User: My target is a cyclophilin-like domain-containing protein, possibly just one domain of it, and my binder is a nanobody.

Target: METLNPPKLRISMGAQVLTATLYDNAAARDFAALLPLTLSLQDYAGTEKISDLPARLSTQGAPTGHTPAAGDLAYYAPWGNLALFYRPFRHSAGLVVLGKLEGDVEVFRAAGPVMVKLELLP

Starting nanobody: EVQLVESGGRLVRTGGSLRLSCAASGLTSSDMYMSWFRQAPGKEREVVADIKWDSGKAWHADFVKGRFTISRDNAKNTVYLQMNSLKPEDTAVYYCARGNRGAIRGYDHWGQGTQVTVSS

Predicted complex (target, then binder):
Amino acid sequence: METLNPPKLRISMGAQVLTATLYDNAAARDFAALLPLTLSLQDYAGTEKISDLPARLSTQGAPTGHTPAAGDLAYYAPWGNLALFYRPFRHSAGLVVLGKLEGDVEVFRAAGPVMVKLELLP
Amino acid sequence: EVQLVESGGRLVRTGGSLRLSCAASGLTSSDMYMSWFRQAPGKEREVVADIKWDSGKAWHADFVKGRFTISRDNAKNTVYLQMNSLKPEDTAVYYCARGNRGAIRGYDHWGQGTQVTVSS
């Protein structure tokens, strides 16, 4: 079953607000079901911010890996974490893309942890 | 410095079994994963399995589930990959790698690799 209007979410960090559009896949549906979440995102690899999720997501039907681009919102199955890419990175086995961030993802490049609230938009 | 040395790669027949070892030295107490990767000629390196060092919690890629099992021996600082029901497509150089979640780098230490060849 496919939705014709993909779910959107709001990502709030202090005064900054971005949105993301989720894809229609099992991992993204499981992710949406966890919202709202408040997460402390940490720097990783100079390409992304990451945080553990409170539950593992189904990766049924997902490709074996993904080559991330800036703006990808993804789930890294081996470690069970959300990954928010602000720069590209090489192909990563076990990475499942959940959706695409909209707006200026360079705000995530700042060093140190950032608190974000993620919530579905109606 | 962390050093990783793989061993155990050999030629085996389809349907056979093989156990790889990764001897680690210089590991520090931290939030880290030990992982097996493989790379076949002309293909990109892919993750096969990993294990969280503290808890022993394992993850296996779908293409090896039910056939390969990662494990570790903390006392020997050694990670193993038990490979059963081998297929020709499992032919690759297998690498051991350390991933550190607290660092700004992903997998920051790699072994030199060990060749596994599965003949028909």
């Amino acid at each position: 079953m496919e939705t014709l209007n993909p779910p959107k979410l709001r990502i709030s960090m202090g005064a900054q607000v971005l949105t993301a559009t989720l894809y229609d896949n099992a991992a993204a549906r499981d992710f949406a079901a966890l919202l709202p979440l408040t997460l402390s995102l940490q720097d990783y690899a100079g390409t992304e911010k990451i945080s553990d999720l409170p539950a593992r997501l189904s990766t049924q039907g997902a490709p074996t890996g993904h080559t991330p681009a800036a703006g990808d919102l993804a789930y890294y199955a081996p470690w069970g974490n959300l990954a928010l890419f602000y720069r590209p990175f090489r192909h990563s086995a076990g990475l499942v893309v959940l959706g695409k961030l909209e707006g200026d993802v360079e705000v995530f490049r700042a060093a140190g942890p950032v608190m974000v609230k993620l919530e579905l938009l109606p | 410095e962390v050093q990783l040395v793989e061993s155990g790669g050999r030629l085996v027949r389809t349907g056979g079994s093989l156990r790889l070892s990764c001897a680690a030295s210089g590991l520090t107490s931290s939030d880290m994963y030990m992982s097996w990767f493989r790379q076949a000629p002309g293909k990109e390196r892919e993750v096969v399995a990993d294990i969280k060092w503290d808890s022993g919690k394992a993850w296996h890629a779908d293409f090896v589930k039910g056939r390969f099992t990662i494990s570790r021996d903390n006392a020997k600082n050694t990670v193993y990959l038990q490979m059963n029901s081998l297929k020709p497509e499992d032919t690759a150089v297998y690498y051991c790698a350390r991933g550190n979640r607290g660092a700004i780098r992903g997998y920051d230490h790699w072994g030199q690799g060990t060749q596994v060849t599965v003949s028909s």

What is the site like?

Expert: It spans target strands carrying Tyr44, Glu48, Asp52 and Tyr76, and loops carrying Pro78, Trp79, Phe89 and Arg90. The binder's Tyr33 in CDR1 rests on target Trp79, while its Asp50 and Trp59 in CDR2 meet target Pro78. Its Arg101 in CDR3 lies against target Trp79 and forms a salt bridge with target Asp52.

Numbering is sequential along each chain, not by an antibody scheme. All structures and binding outcomes here are computed predictions, not measurements.

User: Do serine in place of the binder's Asp54 and isoleucine in place of Arg105 improve predicted affinity?

Expert: Yes, predicted affinity improves, and this variant becomes the running best. Binder Arg105 only grazes target Tyr44, whereas Ile105 makes a backbone hydrogen bond to target Arg90. Position 54 has no stable contact either way. Removing a positive charge near target Arg90 may help, but neither mutation is tested alone.

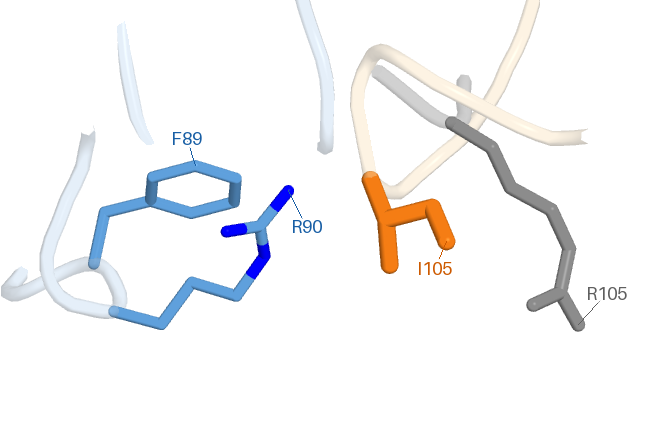
Isoleucine (orange) in place of Arg105 (gray) near target Phe89 and Arg90 (blue), with the old binder overlaid on the new pose. The close-ups each come from a single predicted structure, whose polar contacts are dashed; a bond that most other predictions lack is treated as absent in the text.

User: Would glycine in place of Asn100 and tyrosine in place of Ile105 disrupt binding?

Expert: Yes, predicted binding is badly disrupted. In the running best, Asn100 brushes target Tyr44 and Trp79, and Ile105 bonds to target Arg90. The variant cannot be placed reliably, so its contacts offer no explanation.

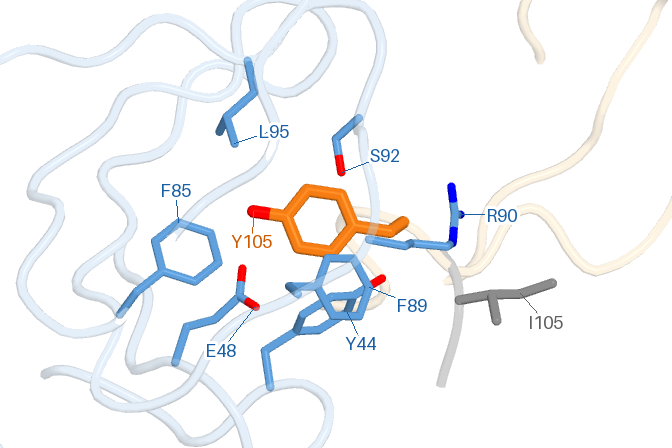
Tyrosine in place of Ile105, overlaid on the earlier pose near target Tyr44, Phe89 and Arg90.

User: Does tyrosine in place of Ile105, with alanine in place of Gly106, weaken binding?

Expert: Yes, it is predicted to. Binder residue 105 switches its backbone hydrogen bond from target Arg90 to Tyr44, while residue 106 keeps its own to that tyrosine. These contacts don't clearly explain the loss.

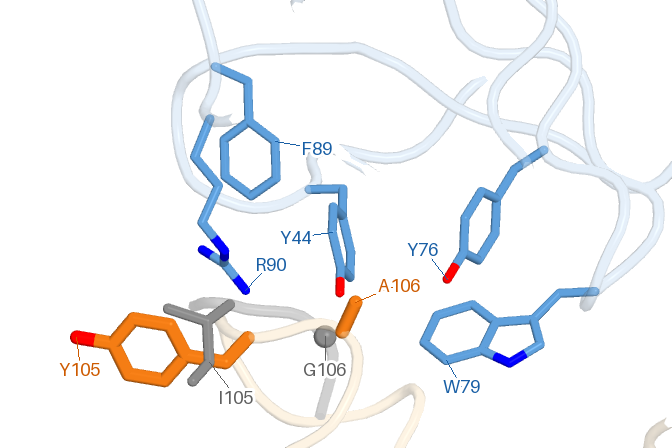
Tyrosine in place of Ile105 and alanine in place of Gly106, near target Tyr44 and Arg90.

User: Tell me whether glycine in place of Arg101 improves affinity.

Expert: No, computed affinity drops sharply, and no dependable pose emerges. Glycine has no side chain to pair with target Asp52 or cover Trp79, and its flexibility may also loosen CDR3.

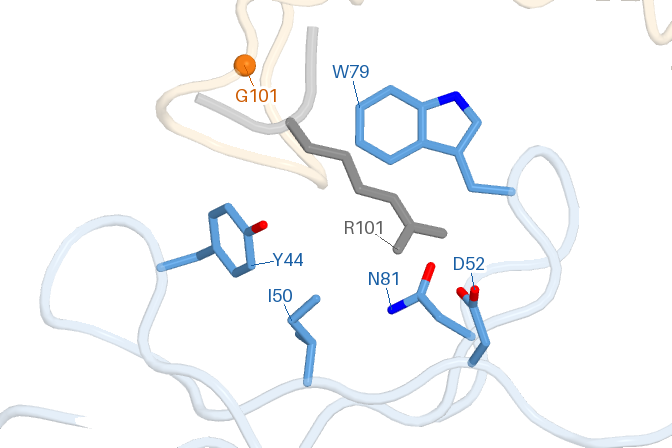
Glycine in place of Arg101, near target Asp52 and Trp79.

User: Would leucine in place of Tyr33 and phenylalanine in place of Asn100 disrupt binding?

Expert: Yes, modelled binding suffers severely, leaving the pose uncertain. Leucine removes an aromatic ring from against target Trp79, while phenylalanine adds bulk where asparagine only skims target Tyr44 and Trp79. Either could be responsible.

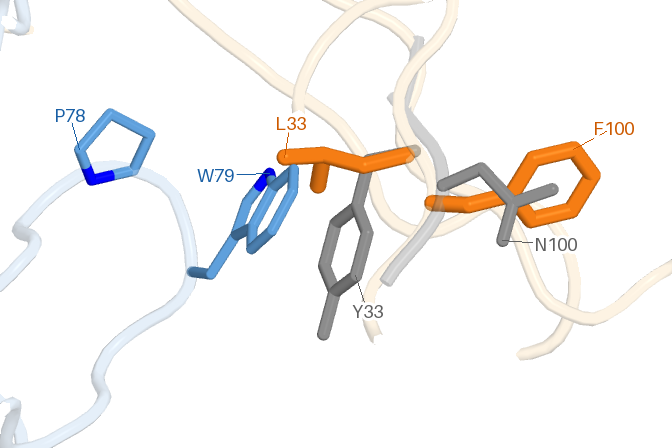
Leucine in place of Tyr33 and phenylalanine in place of Asn100, overlaid on the earlier pose near target Pro78 and Trp79.

User: Does tyrosine in place of Gly106 weaken binding?

Expert: No, it greatly strengthens predicted binding and joins the running best. The backbone hydrogen bond to target Tyr44 remains. The new side chain nestles among target Tyr44, Glu48, Tyr76, Trp79, Phe89 and Ser92, hydrogen bonding to Glu48. A ring with a polar tip seems to suit this largely aromatic hollow, which glycine cannot fill.

Nearby, binder Arg101 gains packing against target Ile50 and a hydrogen bond to target Asn81. Binder Ile105 now leans on target Arg90, with its backbone bond going to target Tyr44.

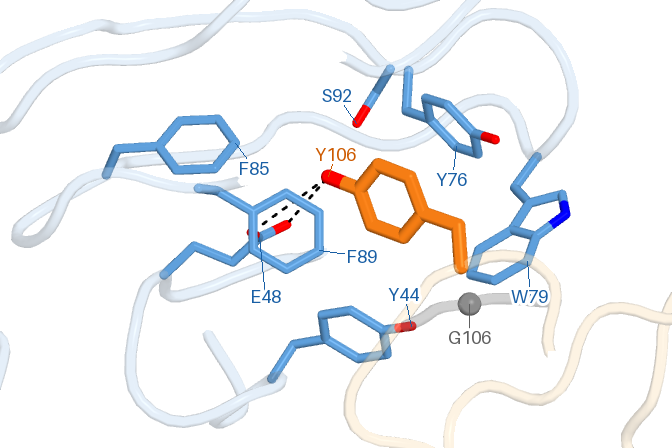
Tyrosine in place of Gly106, among target Tyr44, Glu48, Tyr76, Trp79 and Phe89.

User: Do lysine in place of Arg101 and serine in place of Tyr106 improve affinity?

Expert: No, predicted affinity falls steeply, with no trustworthy pose. Lysine keeps the charge that pairs with target Asp52 but offers fewer hydrogen bonding options. Serine is probably too short to fill the hollow or reach target Glu48.

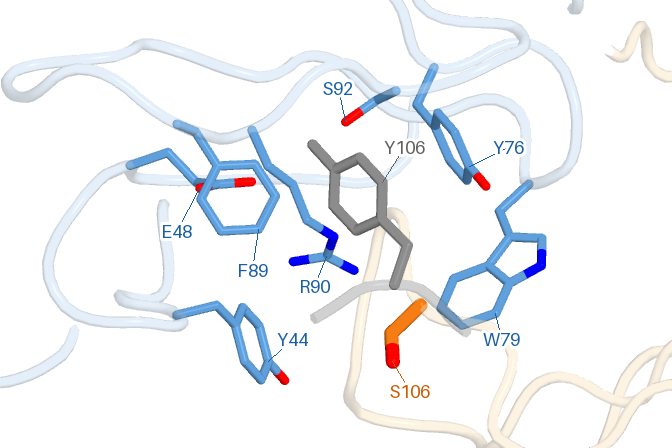
Serine in place of Tyr106, near target Glu48, Tyr76 and Phe89.

User: Would aspartate in place of Asn100 and threonine in place of Tyr106 disrupt binding?

Expert: Yes, a large loss is predicted, and the pose is unresolved. Threonine gives up the ring lying among the target's aromatics, and aspartate adds charge beside target Tyr44 and Trp79. Their effects can't be separated.

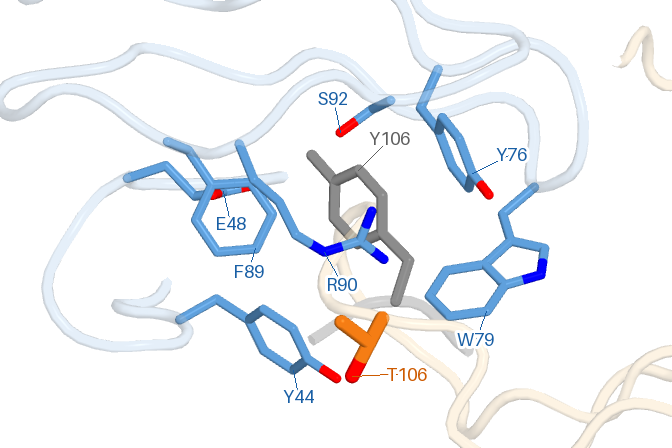
Threonine in place of Tyr106, near target Tyr44, Glu48 and Trp79.

User: Does arginine in place of Ile105, with valine in place of Tyr107, weaken binding?

Expert: Yes, modelled binding weakens. Binder Tyr107 sits against target Tyr76 and Trp79 and hydrogen bonds to the latter, whereas valine makes no lasting contact. Binder Arg105 keeps the backbone bond but sits near target Arg90, which may repel it. The binder also loses Arg101's bond to target Asn81, Tyr106's packing against target Glu48, and Asp62's bond to target Thr59.

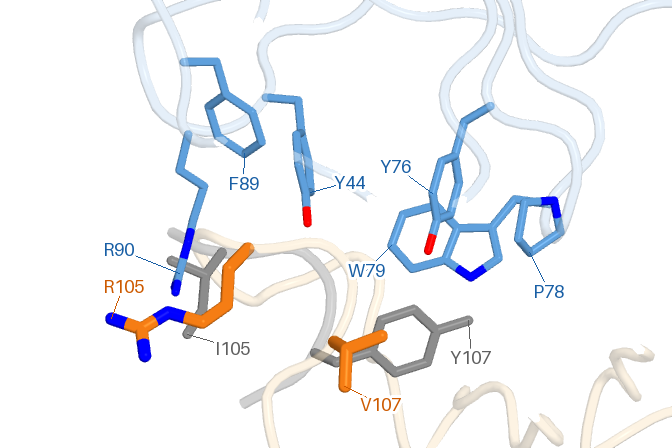
Arginine in place of Ile105 and valine in place of Tyr107, near target Tyr76, Trp79 and Arg90.

User: Tell me whether glutamate in place of Arg101 and tyrosine in place of Ile105 improve affinity.

Expert: No, expected affinity is far lower. Binder Glu101 holds none of arginine's contacts, plausibly because target Asp52 repels it, and binder Tyr105 only grazes target Phe89 and Arg90. The binder's Asp62 also loses its bonds to target Thr59 and Gln60, and its Tyr106 no longer packs against target Glu48.

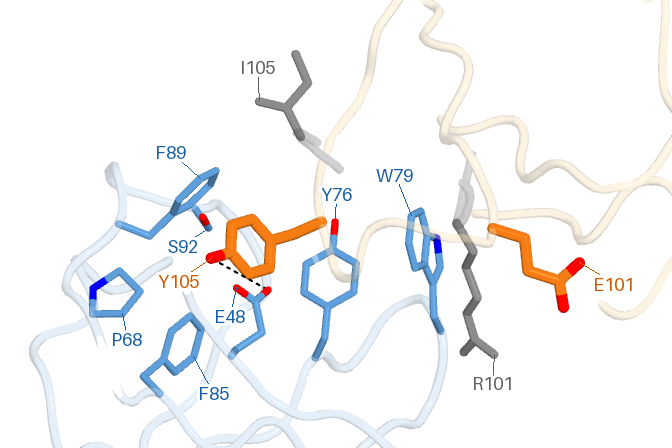
Glutamate in place of Arg101 and tyrosine in place of Ile105, with target Trp79 and Phe89 and the old binder overlaid on the new pose.

User: Would tyrosine in place of Arg101 disrupt binding?

Expert: Yes, computed binding is heavily disrupted, without a credible pose. A ring could in principle lie on target Trp79, but it cannot replace the salt bridge to target Asp52.

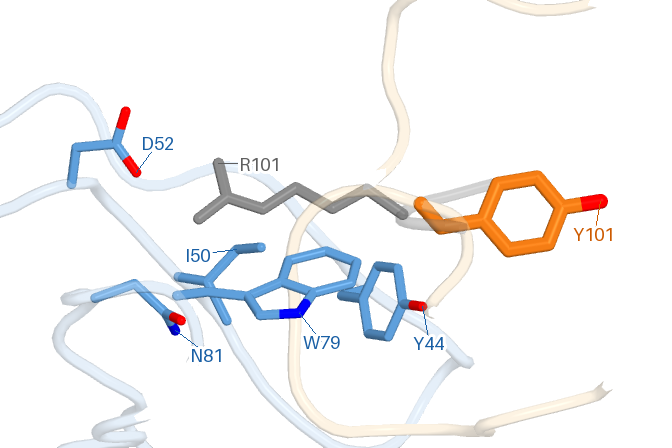
Tyrosine in place of Arg101, near target Ile50, Asp52 and Trp79.

User: Does valine in place of Arg101, with phenylalanine in place of Ile105, weaken binding?

Expert: Yes, drastically in the prediction, which settles on no pose. Valine lacks the reach and polarity to engage target Asp52 and Asn81. That could mask whatever phenylalanine does beside target Arg90.

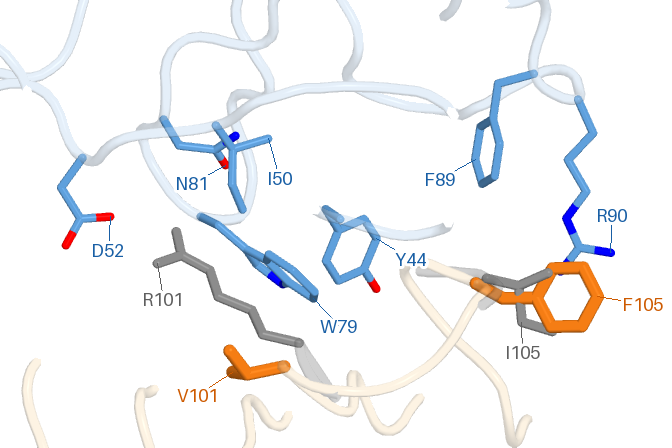
Valine in place of Arg101 and phenylalanine in place of Ile105, near target Asp52 and Arg90.

User: Do valine in place of Asp50 and valine in place of Arg101 improve affinity?

Expert: No, predicted affinity plunges, and the binder's placement is uncertain. Losing the salt bridge to target Asp52 may be enough, so this says little about valine beside target Pro78, where binder Asp50 sits.

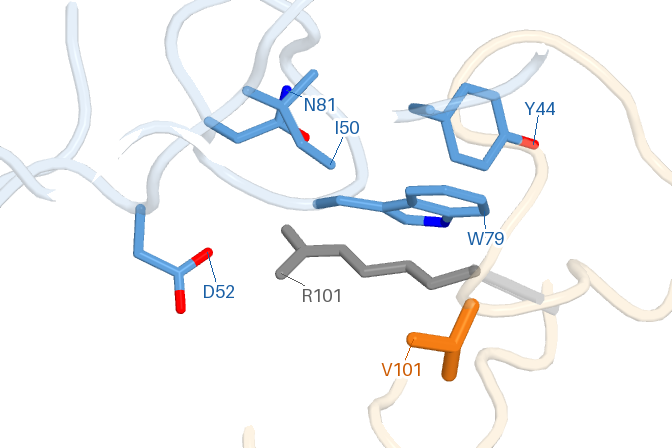
Valine in place of Arg101, overlaid on the earlier pose near target Asp52 and Asn81.

User: Would glutamate in place of Arg101 disrupt binding on its own?

Expert: Yes, modelled binding is far weaker, with no reliable pose. The mutation puts a negative charge where a positive one meets target Asp52, probably turning attraction into repulsion.

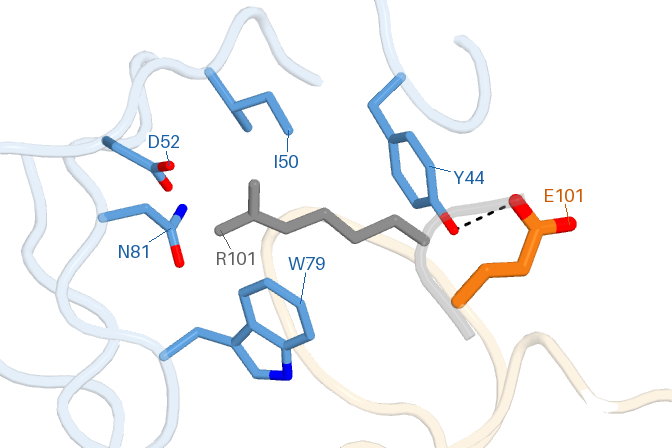
Glutamate in place of Arg101, near target Asp52 and Trp79.

User: Does lysine in place of Arg101 alone weaken binding?

Expert: Yes, predicted binding weakens, though less than with the other replacements here. Lysine keeps the salt bridge to target Asp52 and the contact with Trp79, but loses target Ile50 and Asn81. Binder Ala103 gains a backbone bond to target Tyr44, while binder Asp62 loses its bond to target Thr59. Charge seems to do part of the job, with arginine's broad guanidinium group adding to it.

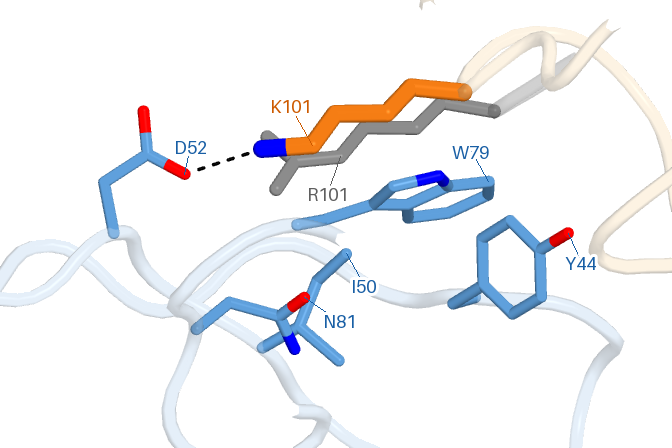
Lysine in place of Arg101, near target Ile50, Asp52, Trp79 and Asn81.

User: Do asparagine in place of Asp50 and serine in place of Ala103 improve affinity?

Expert: Yes, computed affinity improves, and both enter the running best. Binder Asn50 stays against target Pro78 and adds a hydrogen bond to its backbone, likely because an amide can donate one where a carboxylate cannot. Binder Ser103 makes a backbone bond to target Tyr44, which alanine only brushes. Binder Asp62 loses its bonds to target Thr59 and Gln60. Neither mutation can be credited alone.

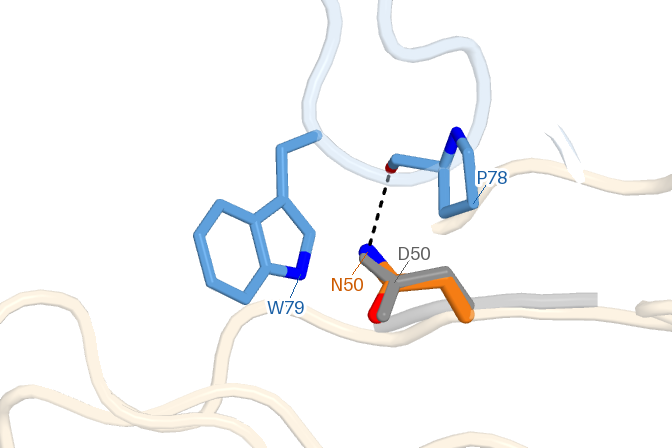
Asparagine in place of Asp50, near target Pro78 and Trp79.

User: Which design ranks highest, and what does this target want?

Expert: That last variant, whose predicted binding is far better than the start's, with a confidently modelled interface. It carries Asn50, Ser54, Ser103, Ile105 and Tyr106.

Final nanobody: EVQLVESGGRLVRTGGSLRLSCAASGLTSSDMYMSWFRQAPGKEREVVANIKWSSGKAWHADFVKGRFTISRDNAKNTVYLQMNSLKPEDTAVYYCARGNRGSIIYYDHWGQGTQVTVSS

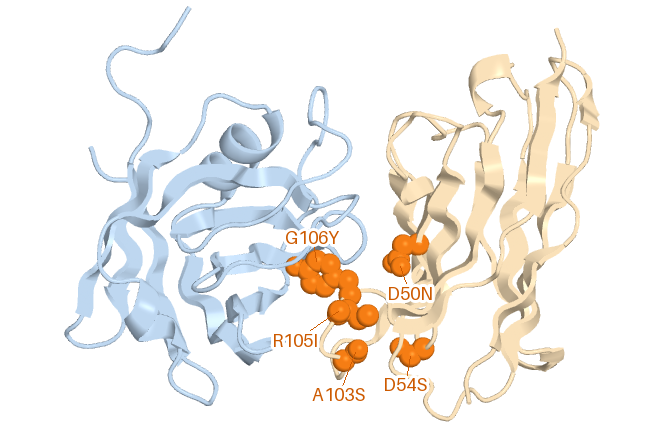
The final complex, with the target pale blue, the binder pale orange and side chains that differ from the start as orange spheres.

The predictions favor two CDR3 anchors: arginine at 101, meeting target Ile50, Asp52, Trp79 and Asn81, and tyrosine at 106, filling the aromatic hollow and bonding to target Glu48.

Less certainly, since the evidence comes from paired mutations, they favor the binder's aromatic Tyr33 and Tyr107 around target Trp79, a hydrogen bond donor at 50 facing target Pro78, and Ser103 and Ile105 making backbone bonds to target Tyr44.

They disfavor every tested replacement of binder Arg101, even lysine, and small side chains at 106. Arginine or aromatics at 105 and changes at 100 also fare poorly, though only tested alongside other mutations.